# Shaping a nanobody against a MafI family immunity protein

A lone tryptophan sits on a helix near the start of the target, a MafI family immunity protein from Mycobacteriaceae. Its broad ring offers our binder, a 122-residue nanobody, both a surface to lie against and a hydrogen-bond donor.

Target sequence: MSSSELSDVAWDLVEHCRAALSIPELNTAFVRLGVGDYSEAMVVALKSLTRSAGPPLTDQLLARLTSVEQTYHVEREFSELLAAAPRSG

Starting nanobody: QVQLVESGGGMVQPGGSLRLSCAASGFTYGIYQESWVRRAPGKGPEWVSTIRFDEGKTYYADSVKGRFTISRDNAKNTLYLQMNSLKPEDTALYYCARVPDRRSPRELLAHWGQGTQVTVSS

The predicted pose of the binder on its target:
Amino acid sequence: MSSSELSDVAWDLVEHCRAALSIPELNTAFVRLGVGDYSEAMVVALKSLTRSAGPPLTDQLLARLTSVEQTYHVEREFSELLAAAPRSG
Amino acid sequence: QVQLVESGGGMVQPGGSLRLSCAASGFTYGIYQESWVRRAPGKGPEWVSTIRFDEGKTYYADSVKGRFTISRDNAKNTLYLQMNSLKPEDTALYYCARVPDRRSPRELLAHWGQGTQVTVSS
Repeated sequence: MSSSELSDVAWDLVEHCRAALSIPELNTAFVRLGVGDYSEAMVVALKSLTRSAGPPLTDQLLARLTSVEQTYHVEREFSELLAAAPRSG
Repeated sequence: QVQLVESGGGMVQPGGSLRLSCAASGFTYGIYQESWVRRAPGKGPEWVSTIRFDEGKTYYADSVKGRFTISRDNAKNTLYLQMNSLKPEDTALYYCARVPDRRSPRELLAHWGQGTQVTVSS
């Protein structure tokens, strides 16, 4: 039985965005991660990048998010936020 | 039938320690993650800590980092939260949650225990 790439990427994304998350957003994202609402947690994290000076997505993280998007029928909002997210370089 | 049972709560003075336990039974074989979430009186849920089975990675809320330690005894199928240097703001009902790694039927996305009360006061 293999681990979920969705869960791996979701945790990594929220940790990447941690400094950009407000206190209520941080709590929401980690509660959602903790109960397995990975898509919702990632939406919270991606919204923080469009609003704040948090670290842009690395090429590695973007590739993993794109792979998850194609594999795990994610919400349209996730796809829109991913397309708009700031990138490094 | 699946069950999570929290225990180990109680009343302690500031600076004290408690160890919470969450005994799991009835779950299918698989990879899970387990979390502690707390609810203070009149407040919504606040995430405390998570441990992931497959890699043993641990995650902590900033408010507890350095004071709390999440761990797991796989032989006993029991999750622990060691809480040191307790503060009045740690007062809450503490729940454990367990989530299967892969997507499950809607009714099995997460399972919660009944909670164990931690009260930190002078």

All structures and binding changes here are computed, not measured, and reflect how a prediction model judges each variant's interface. Numbering runs sequentially along each chain, not by an antibody scheme.

At the outset, the nanobody's binding loops CDR1 and CDR2 gather around target Trp11, CDR3 covers target Val35 and Gly36, and the framework meets target Asn27, Phe30 and Val31. Each round makes one or more swaps in the parent sequence, the best binder so far.

## Round 1: Tyr59→Leu/Val99→Asn

Tyr59 in CDR2 rests against target Trp11 and Glu15, while Val99 in CDR3 covers target Val35 and Gly36. For this variant, predicted affinity falls relative to the parent sequence, which is kept.

The model cannot place the variant reliably. Losing an aromatic ring or putting a polar amide on a nonpolar patch could each be responsible.

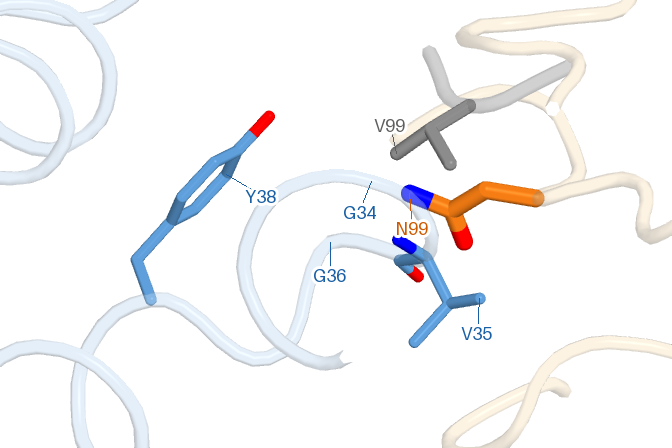
Val99→Asn beside target Val35 and Gly36, with the old side chain gray, the new one orange and target residues blue. These views use one predicted model apiece and draw its polar contacts as dashes; the description keeps to bonds found in a majority of the models.

## Round 2: Asp101→Val/Arg102→Asp

In CDR3, Asp101 grazes target Ser3 and Ser4, and Arg102 has no lasting partner. With both swaps, the complex is expected to form about as readily, so the parent sequence stands.

Val101 lies against target Ser3 and makes a backbone-to-backbone hydrogen bond with target Ser4, while Asp102 meets target Met1. Contacts near a possibly flexible chain end may be worth little.

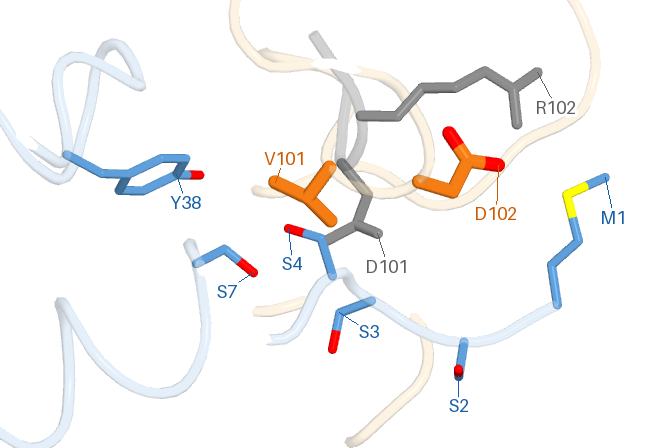
Asp101→Val/Arg102→Asp with target Met1, Ser3 and Ser4.

## Round 3: Arg52→Gln

Arg52 in CDR2 forms a salt bridge with target Asp8 and leans on target Trp11. The swap yields a looser predicted binder and is dropped.

No dependable arrangement emerges. Arginine can pair with an acid while lying across an aromatic ring, and the shorter, neutral glutamine probably cannot fill both roles.

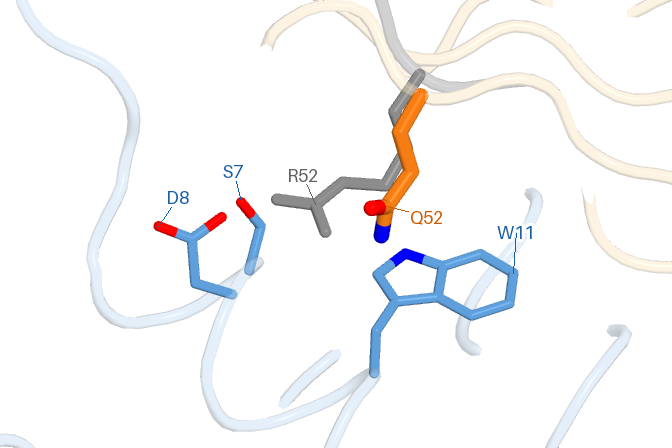
Arg52→Gln laid onto the parent's pose, near target Asp8 and Trp11.

## Round 4: Arg52→Asn/Tyr59→Phe

Both CDR2 residues touch target Trp11, with Arg52 also reaching target Asp8 and Tyr59 target Glu15. Modelled affinity falls below that of the parent sequence, which stays.

The new contacts are uncertain. Phenylalanine preserves the ring, so the lost arginine is the likelier cause, though this pair cannot establish that.

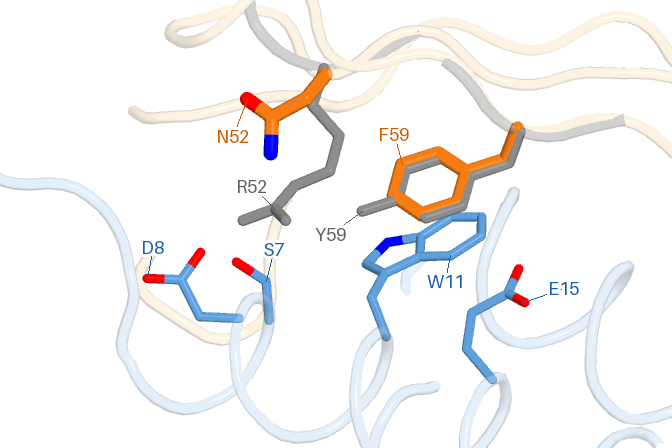
Arg52→Asn/Tyr59→Phe overlaid on the parent's pose, with target Asp8, Trp11 and Glu15.

## Round 5: Arg52→Asn/Arg102→Thr

Two binder arginines change: Arg52, which engages target Asp8 and Trp11, and Arg102, which holds nothing consistently. The complex is predicted to form less readily, and neither swap is kept.

Again the model settles on no clear binding geometry. Asn52 now accompanies a setback with two different companions, which points toward the missing salt bridge and ring contact.

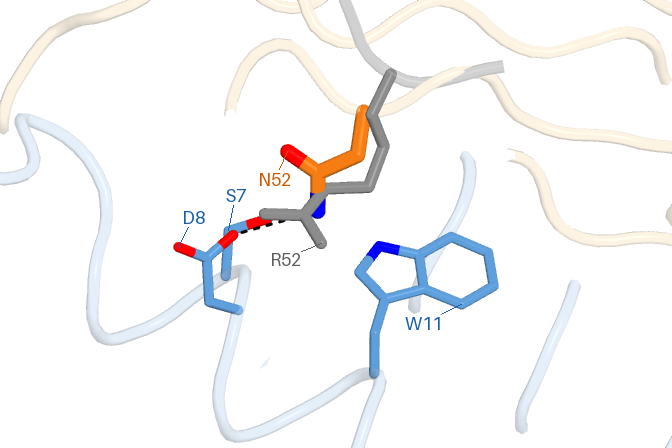
Arg52→Asn near target Ser7, Asp8 and Trp11.

## Round 6: Arg52→Glu

This swap reverses the charge of the CDR2 residue facing target Asp8 and Trp11. It yields a looser binder in the model, leaving the parent sequence in place.

There is no trustworthy structure to inspect, but glutamate would plausibly repel target Asp8. Since neutral replacements also lose ground, the absence of arginine is the simplest shared explanation.

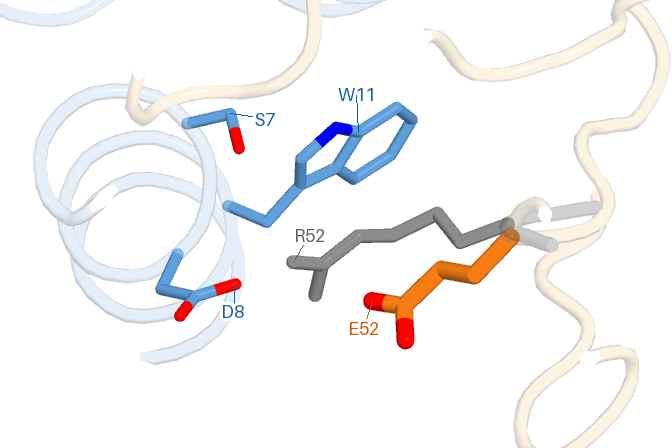
Arg52→Glu superimposed on the parent's pose, beside target Asp8 and Trp11.

## Round 7: Asp54→Asn/Arg106→Gly

Neither Asp54 in CDR2 nor Arg106 in CDR3 makes a consistent contact with the target. Predicted affinity rises, and this variant becomes the parent sequence.

Asn54 brushes target Ser2 and Ser3, Gly106 has no regular partner, and binder Ile31 now meets target Met1. These contacts hardly explain the gain. Removing a negative charge near target Asp8 may help, or glycine may let CDR3 relax.

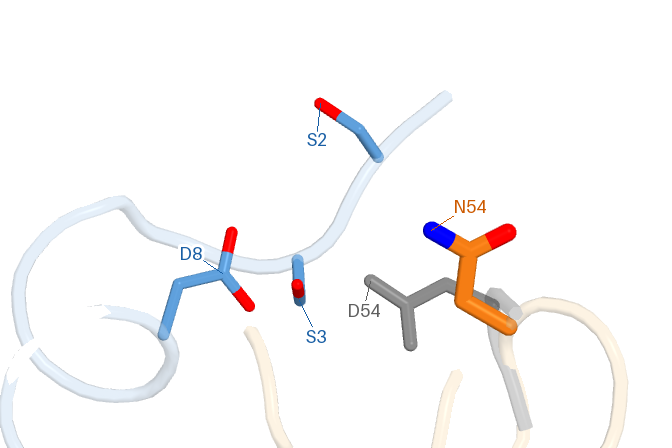
Asp54→Asn with target Ser2, Ser3 and Asp8.

## Round 8: Val99→Leu/Arg102→Leu

Val99 sits over target Val35 and Gly36, while its CDR3 neighbour Arg102 lacks a stable contact. With leucine at both positions, the complex is expected to form less readily, and the pair is set aside.

Leu99 touches the same target residues and Leu102 gains nothing, so the contacts leave the loss unexplained. The compact valine may simply fit better.

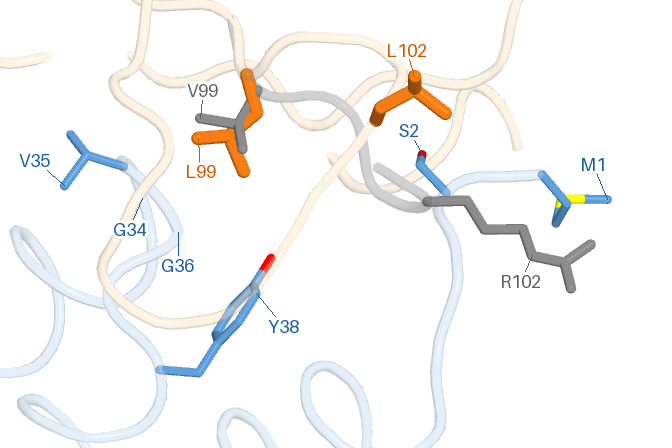
Val99→Leu/Arg102→Leu with target Met1, Val35 and Gly36.

## Round 9: Asn54→Glu/Val99→Met

Binder Asn54 skims target Ser2 and Ser3, and Val99 contacts target Val35 and Gly36. Together the swaps yield a looser predicted binder, so the parent sequence holds.

The variant's placement is unresolved. Glutamate restores a negative charge at position 54 and methionine lengthens the side chain at 99, and either could hurt.

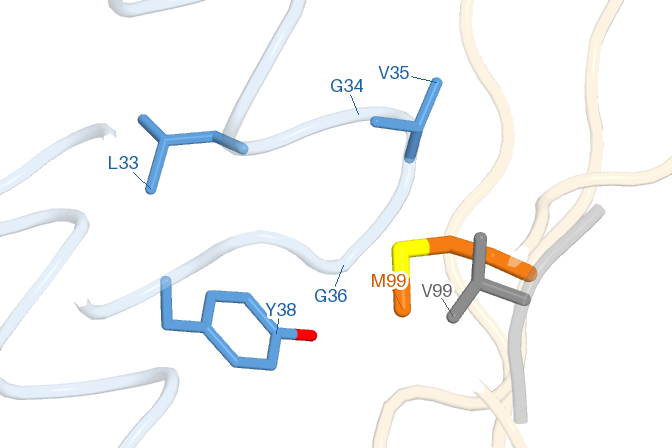
Val99→Met beside target Gly34, Val35 and Gly36.

## Round 10: Tyr59→Met/Asp101→Lys

Binder Tyr59 lies against target Trp11 and Glu15. In the current parent sequence, Asp101 touches target Ser3 and hydrogen-bonds to target Ser7. Computed affinity stays about level, and the swaps are not adopted.

Met59 retains the contact with target Trp11, while Lys101 bonds through its backbone to target Ser3 and rests on target Ser4. Among other shifts, binder Arg52 gains a salt bridge with target Asp12, and binder Tyr60 loses a backbone hydrogen bond to target Arg18. Gains and losses may cancel.

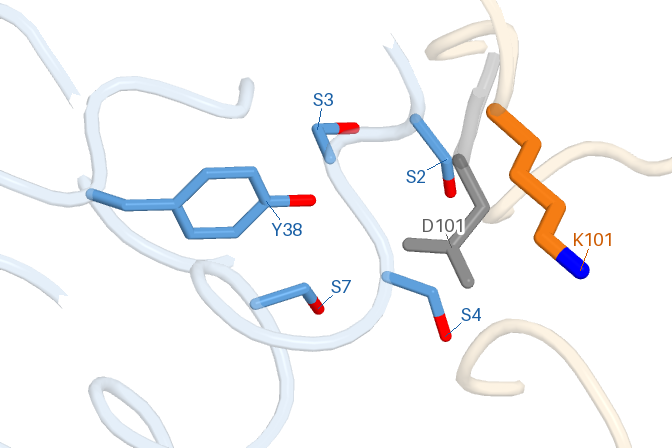
Asp101→Lys near target Ser3, Ser4 and Ser7.

## Round 11: Ser35→Tyr

Ser35 in CDR1 hydrogen-bonds to the backbone of target Gly34. With tyrosine there, the complex is predicted to form far less readily, and serine stays.

The model finds no convincing way to seat this variant. Glycine has no side chain and allows a very close approach, so a serine that reaches its backbone probably occupies a space too small for a ring.

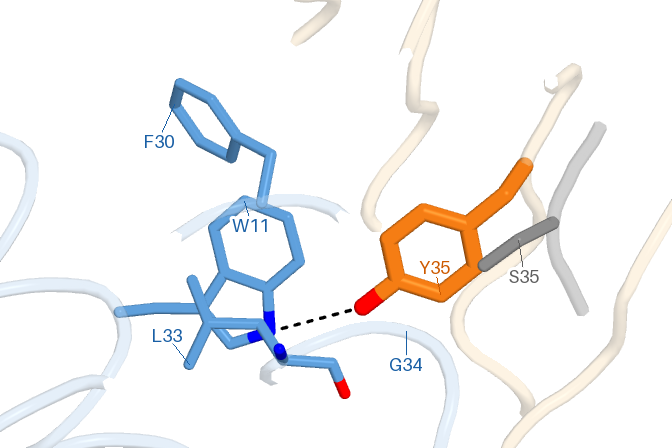
Ser35→Tyr with target Trp11, Phe30 and Gly34.

## Round 12: Ile31→Val/Asp101→Ile

Ile31 in CDR1 touches target Met1, while binder Asp101 meets target Ser3 and hydrogen-bonds to target Ser7. The pair yields a looser modelled binder and is discarded.

Val31 keeps no regular contact, and Ile101 rests on target Ser4 without the hydrogen bond. Earlier variants tolerate other residues at 101, so the cause may be the trimmed residue 31, isoleucine's particular shape, or their combination.

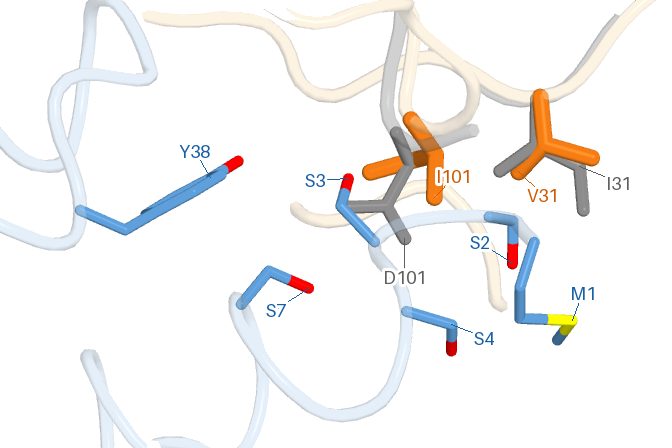
Ile31→Val/Asp101→Ile near target Met1, Ser3, Ser4 and Ser7.

## Round 13: Tyr32→Leu/Ala110→Thr

Tyr32 in CDR1 has no settled contact, and Ala110 in CDR3 touches target Val35. Predicted affinity rises sharply, and both swaps enter the parent sequence.

Leu32 nestles against target Ser4 and Tyr38. Thr110 keeps the contact with target Val35 and adds a hydrogen bond to its backbone. Binder Gln33 shifts its packing from target Trp11 to Tyr38, while binder Ile31 and Asp101 stop resting on target Met1 and Ser3. A closer fit around target Tyr38 and the added bond could both contribute, but their shares cannot be separated.

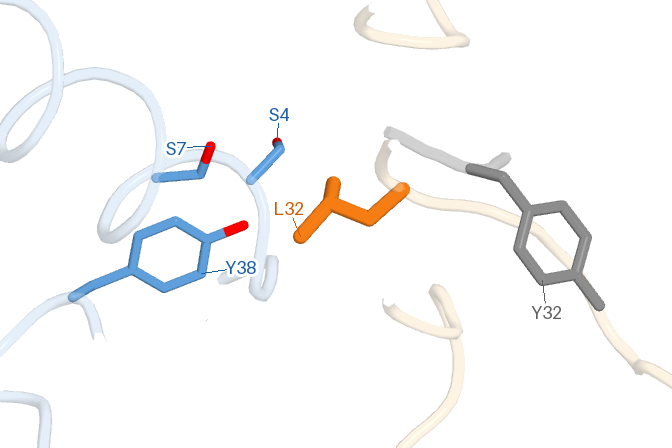
Tyr32→Leu beside target Ser4, Ser7 and Tyr38.

## Round 14: Thr50→Trp

Thr50 in CDR2 sits against target Trp11. If the binder takes this swap, the complex is expected to form far less readily, so threonine remains.

Trp50 reaches both target Trp11 and Phe30, but binder Trp47 loses its contact with target Trp11 and binder Arg52 no longer presses against target Asp8. Binder Glu55 also ends up close to that like-charged aspartate. The large ring seems to win its own contacts by disturbing its neighbours.

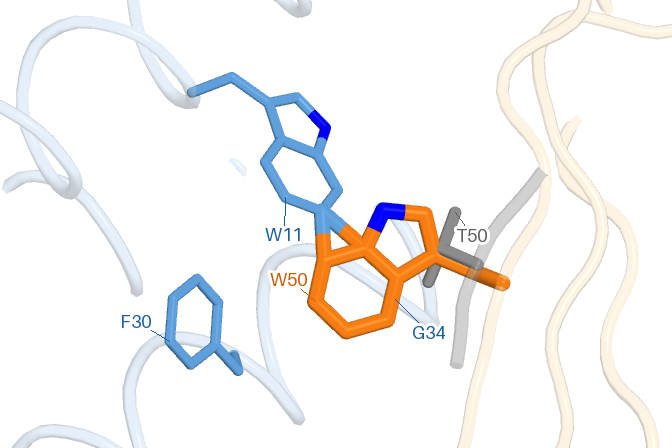
Thr50→Trp with target Trp11, Phe30 and Gly34.

## Round 15: Glu55→Arg

Glu55 in CDR2 has no consistent target partner in the parent sequence. Reversing its charge yields a tighter predicted binder, and the swap is carried forward.

Arg55 forms a salt bridge with target Asp8. Binder Pro45 gains contact with target Val31, although binder Trp47 and Arg52 lose close packing with target Trp11 and Asp8, respectively. Replacing a potential repulsion with an attraction is the likely benefit.

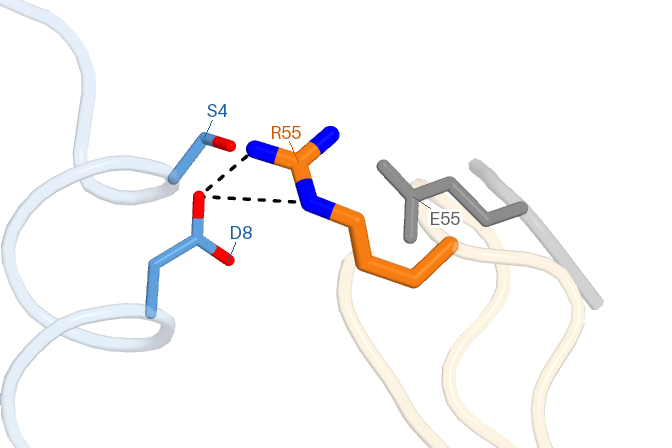
Glu55→Arg near target Ser4 and Asp8.

## Round 16: Ala97→Leu

Ala97, at the base of CDR3, only just reaches target Val35. For the leucine variant, computed affinity falls, and the parent sequence is retained.

Leu97 makes fuller contact with target Val35, and binder Arg52 gains contacts with target Ser7 and Asp8, but binder Pro45 leaves target Val31. The contacts give no clear explanation, though extra bulk may nudge the framework away.

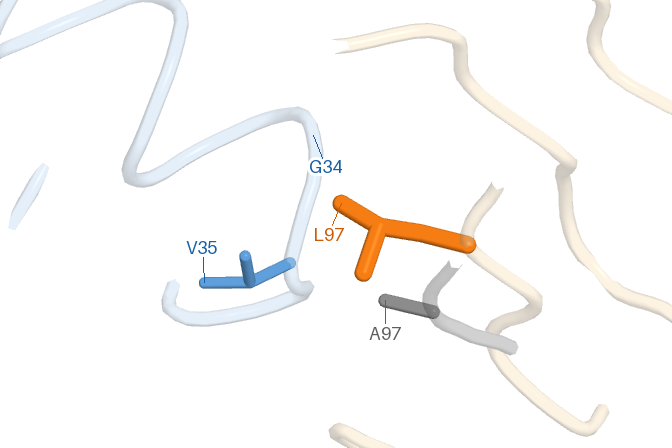
Ala97→Leu beside target Gly34 and Val35.

## Round 17: Leu32→Val

Leu32 in CDR1 now fits among target Ser3, Ser4, Ser7 and Tyr38. With valine, the complex is predicted to form less readily, so leucine is kept.

Val32 makes only glancing contact with target Ser3, Ser7 and Tyr38. Valine appears too short, while the original tyrosine also fails to engage, suggesting that leucine's reach and shape both matter.

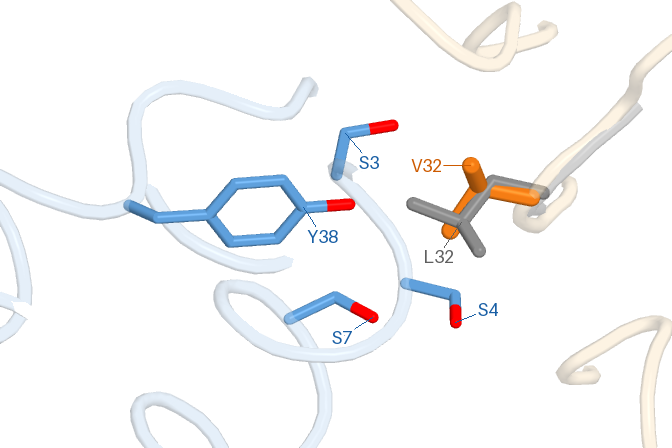
Leu32→Val with target Ser3, Ser4, Ser7 and Tyr38.

## The resulting nanobody

The best design emerges from round 15 and carries Tyr32→Leu/Asp54→Asn/Glu55→Arg/Arg106→Gly/Ala110→Thr. Its interface is modelled with confidence, and it is predicted to bind far better than the starting nanobody.

Final sequence: QVQLVESGGGMVQPGGSLRLSCAASGFTYGILQESWVRRAPGKGPEWVSTIRFNRGKTYYADSVKGRFTISRDNAKNTLYLQMNSLKPEDTALYYCARVPDRRSPGELLTHWGQGTQVTVSS

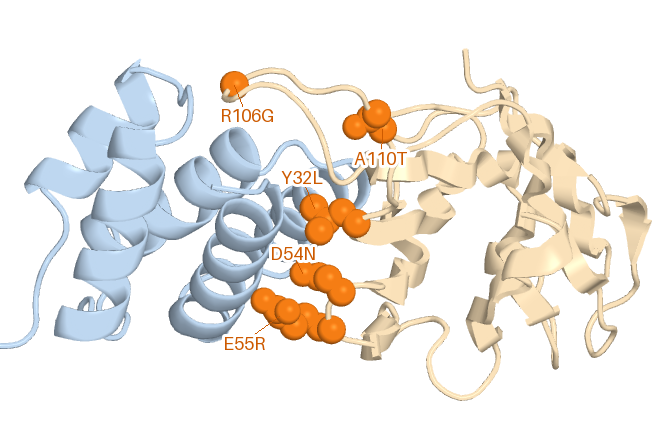
The whole final complex, with the target pale blue, the binder pale orange and side chains that differ from the start as orange spheres.

## What this target wants from a binder

Around target Asp8 and Trp11, the predictions favor long, positive side chains. Binder Arg52 engages both, and Arg55 adds a salt bridge to the aspartate. Nearby, neutral Asn54 hydrogen-bonds to target Ser4, while binder Thr50 and Tyr59 lie against the tryptophan.

Along target Gly34, Val35 and Gly36, they favor compact side chains: binder Ser35 and Thr110 for hydrogen bonds to the backbone, Val99 for nonpolar contact, and a small Ala97. Against target Tyr38 and the neighbouring serines, the preferred binder residue is the medium-sized, nonpolar Leu32.

Binder Gln33 hydrogen-bonds to target Trp11, Tyr38 and nearby backbone, and framework Pro45, Trp47 and Trp112 together cover target Asn27, Phe30, Val31 and Val35, though no swap tests these positions. Binder position 101 appears fairly tolerant.

The predictions argue against replacing binder Arg52, shortening Leu32 or placing acids near target Asp8. Above all, they disfavor large rings at binder positions 35 and 50, where small side chains already reach the target.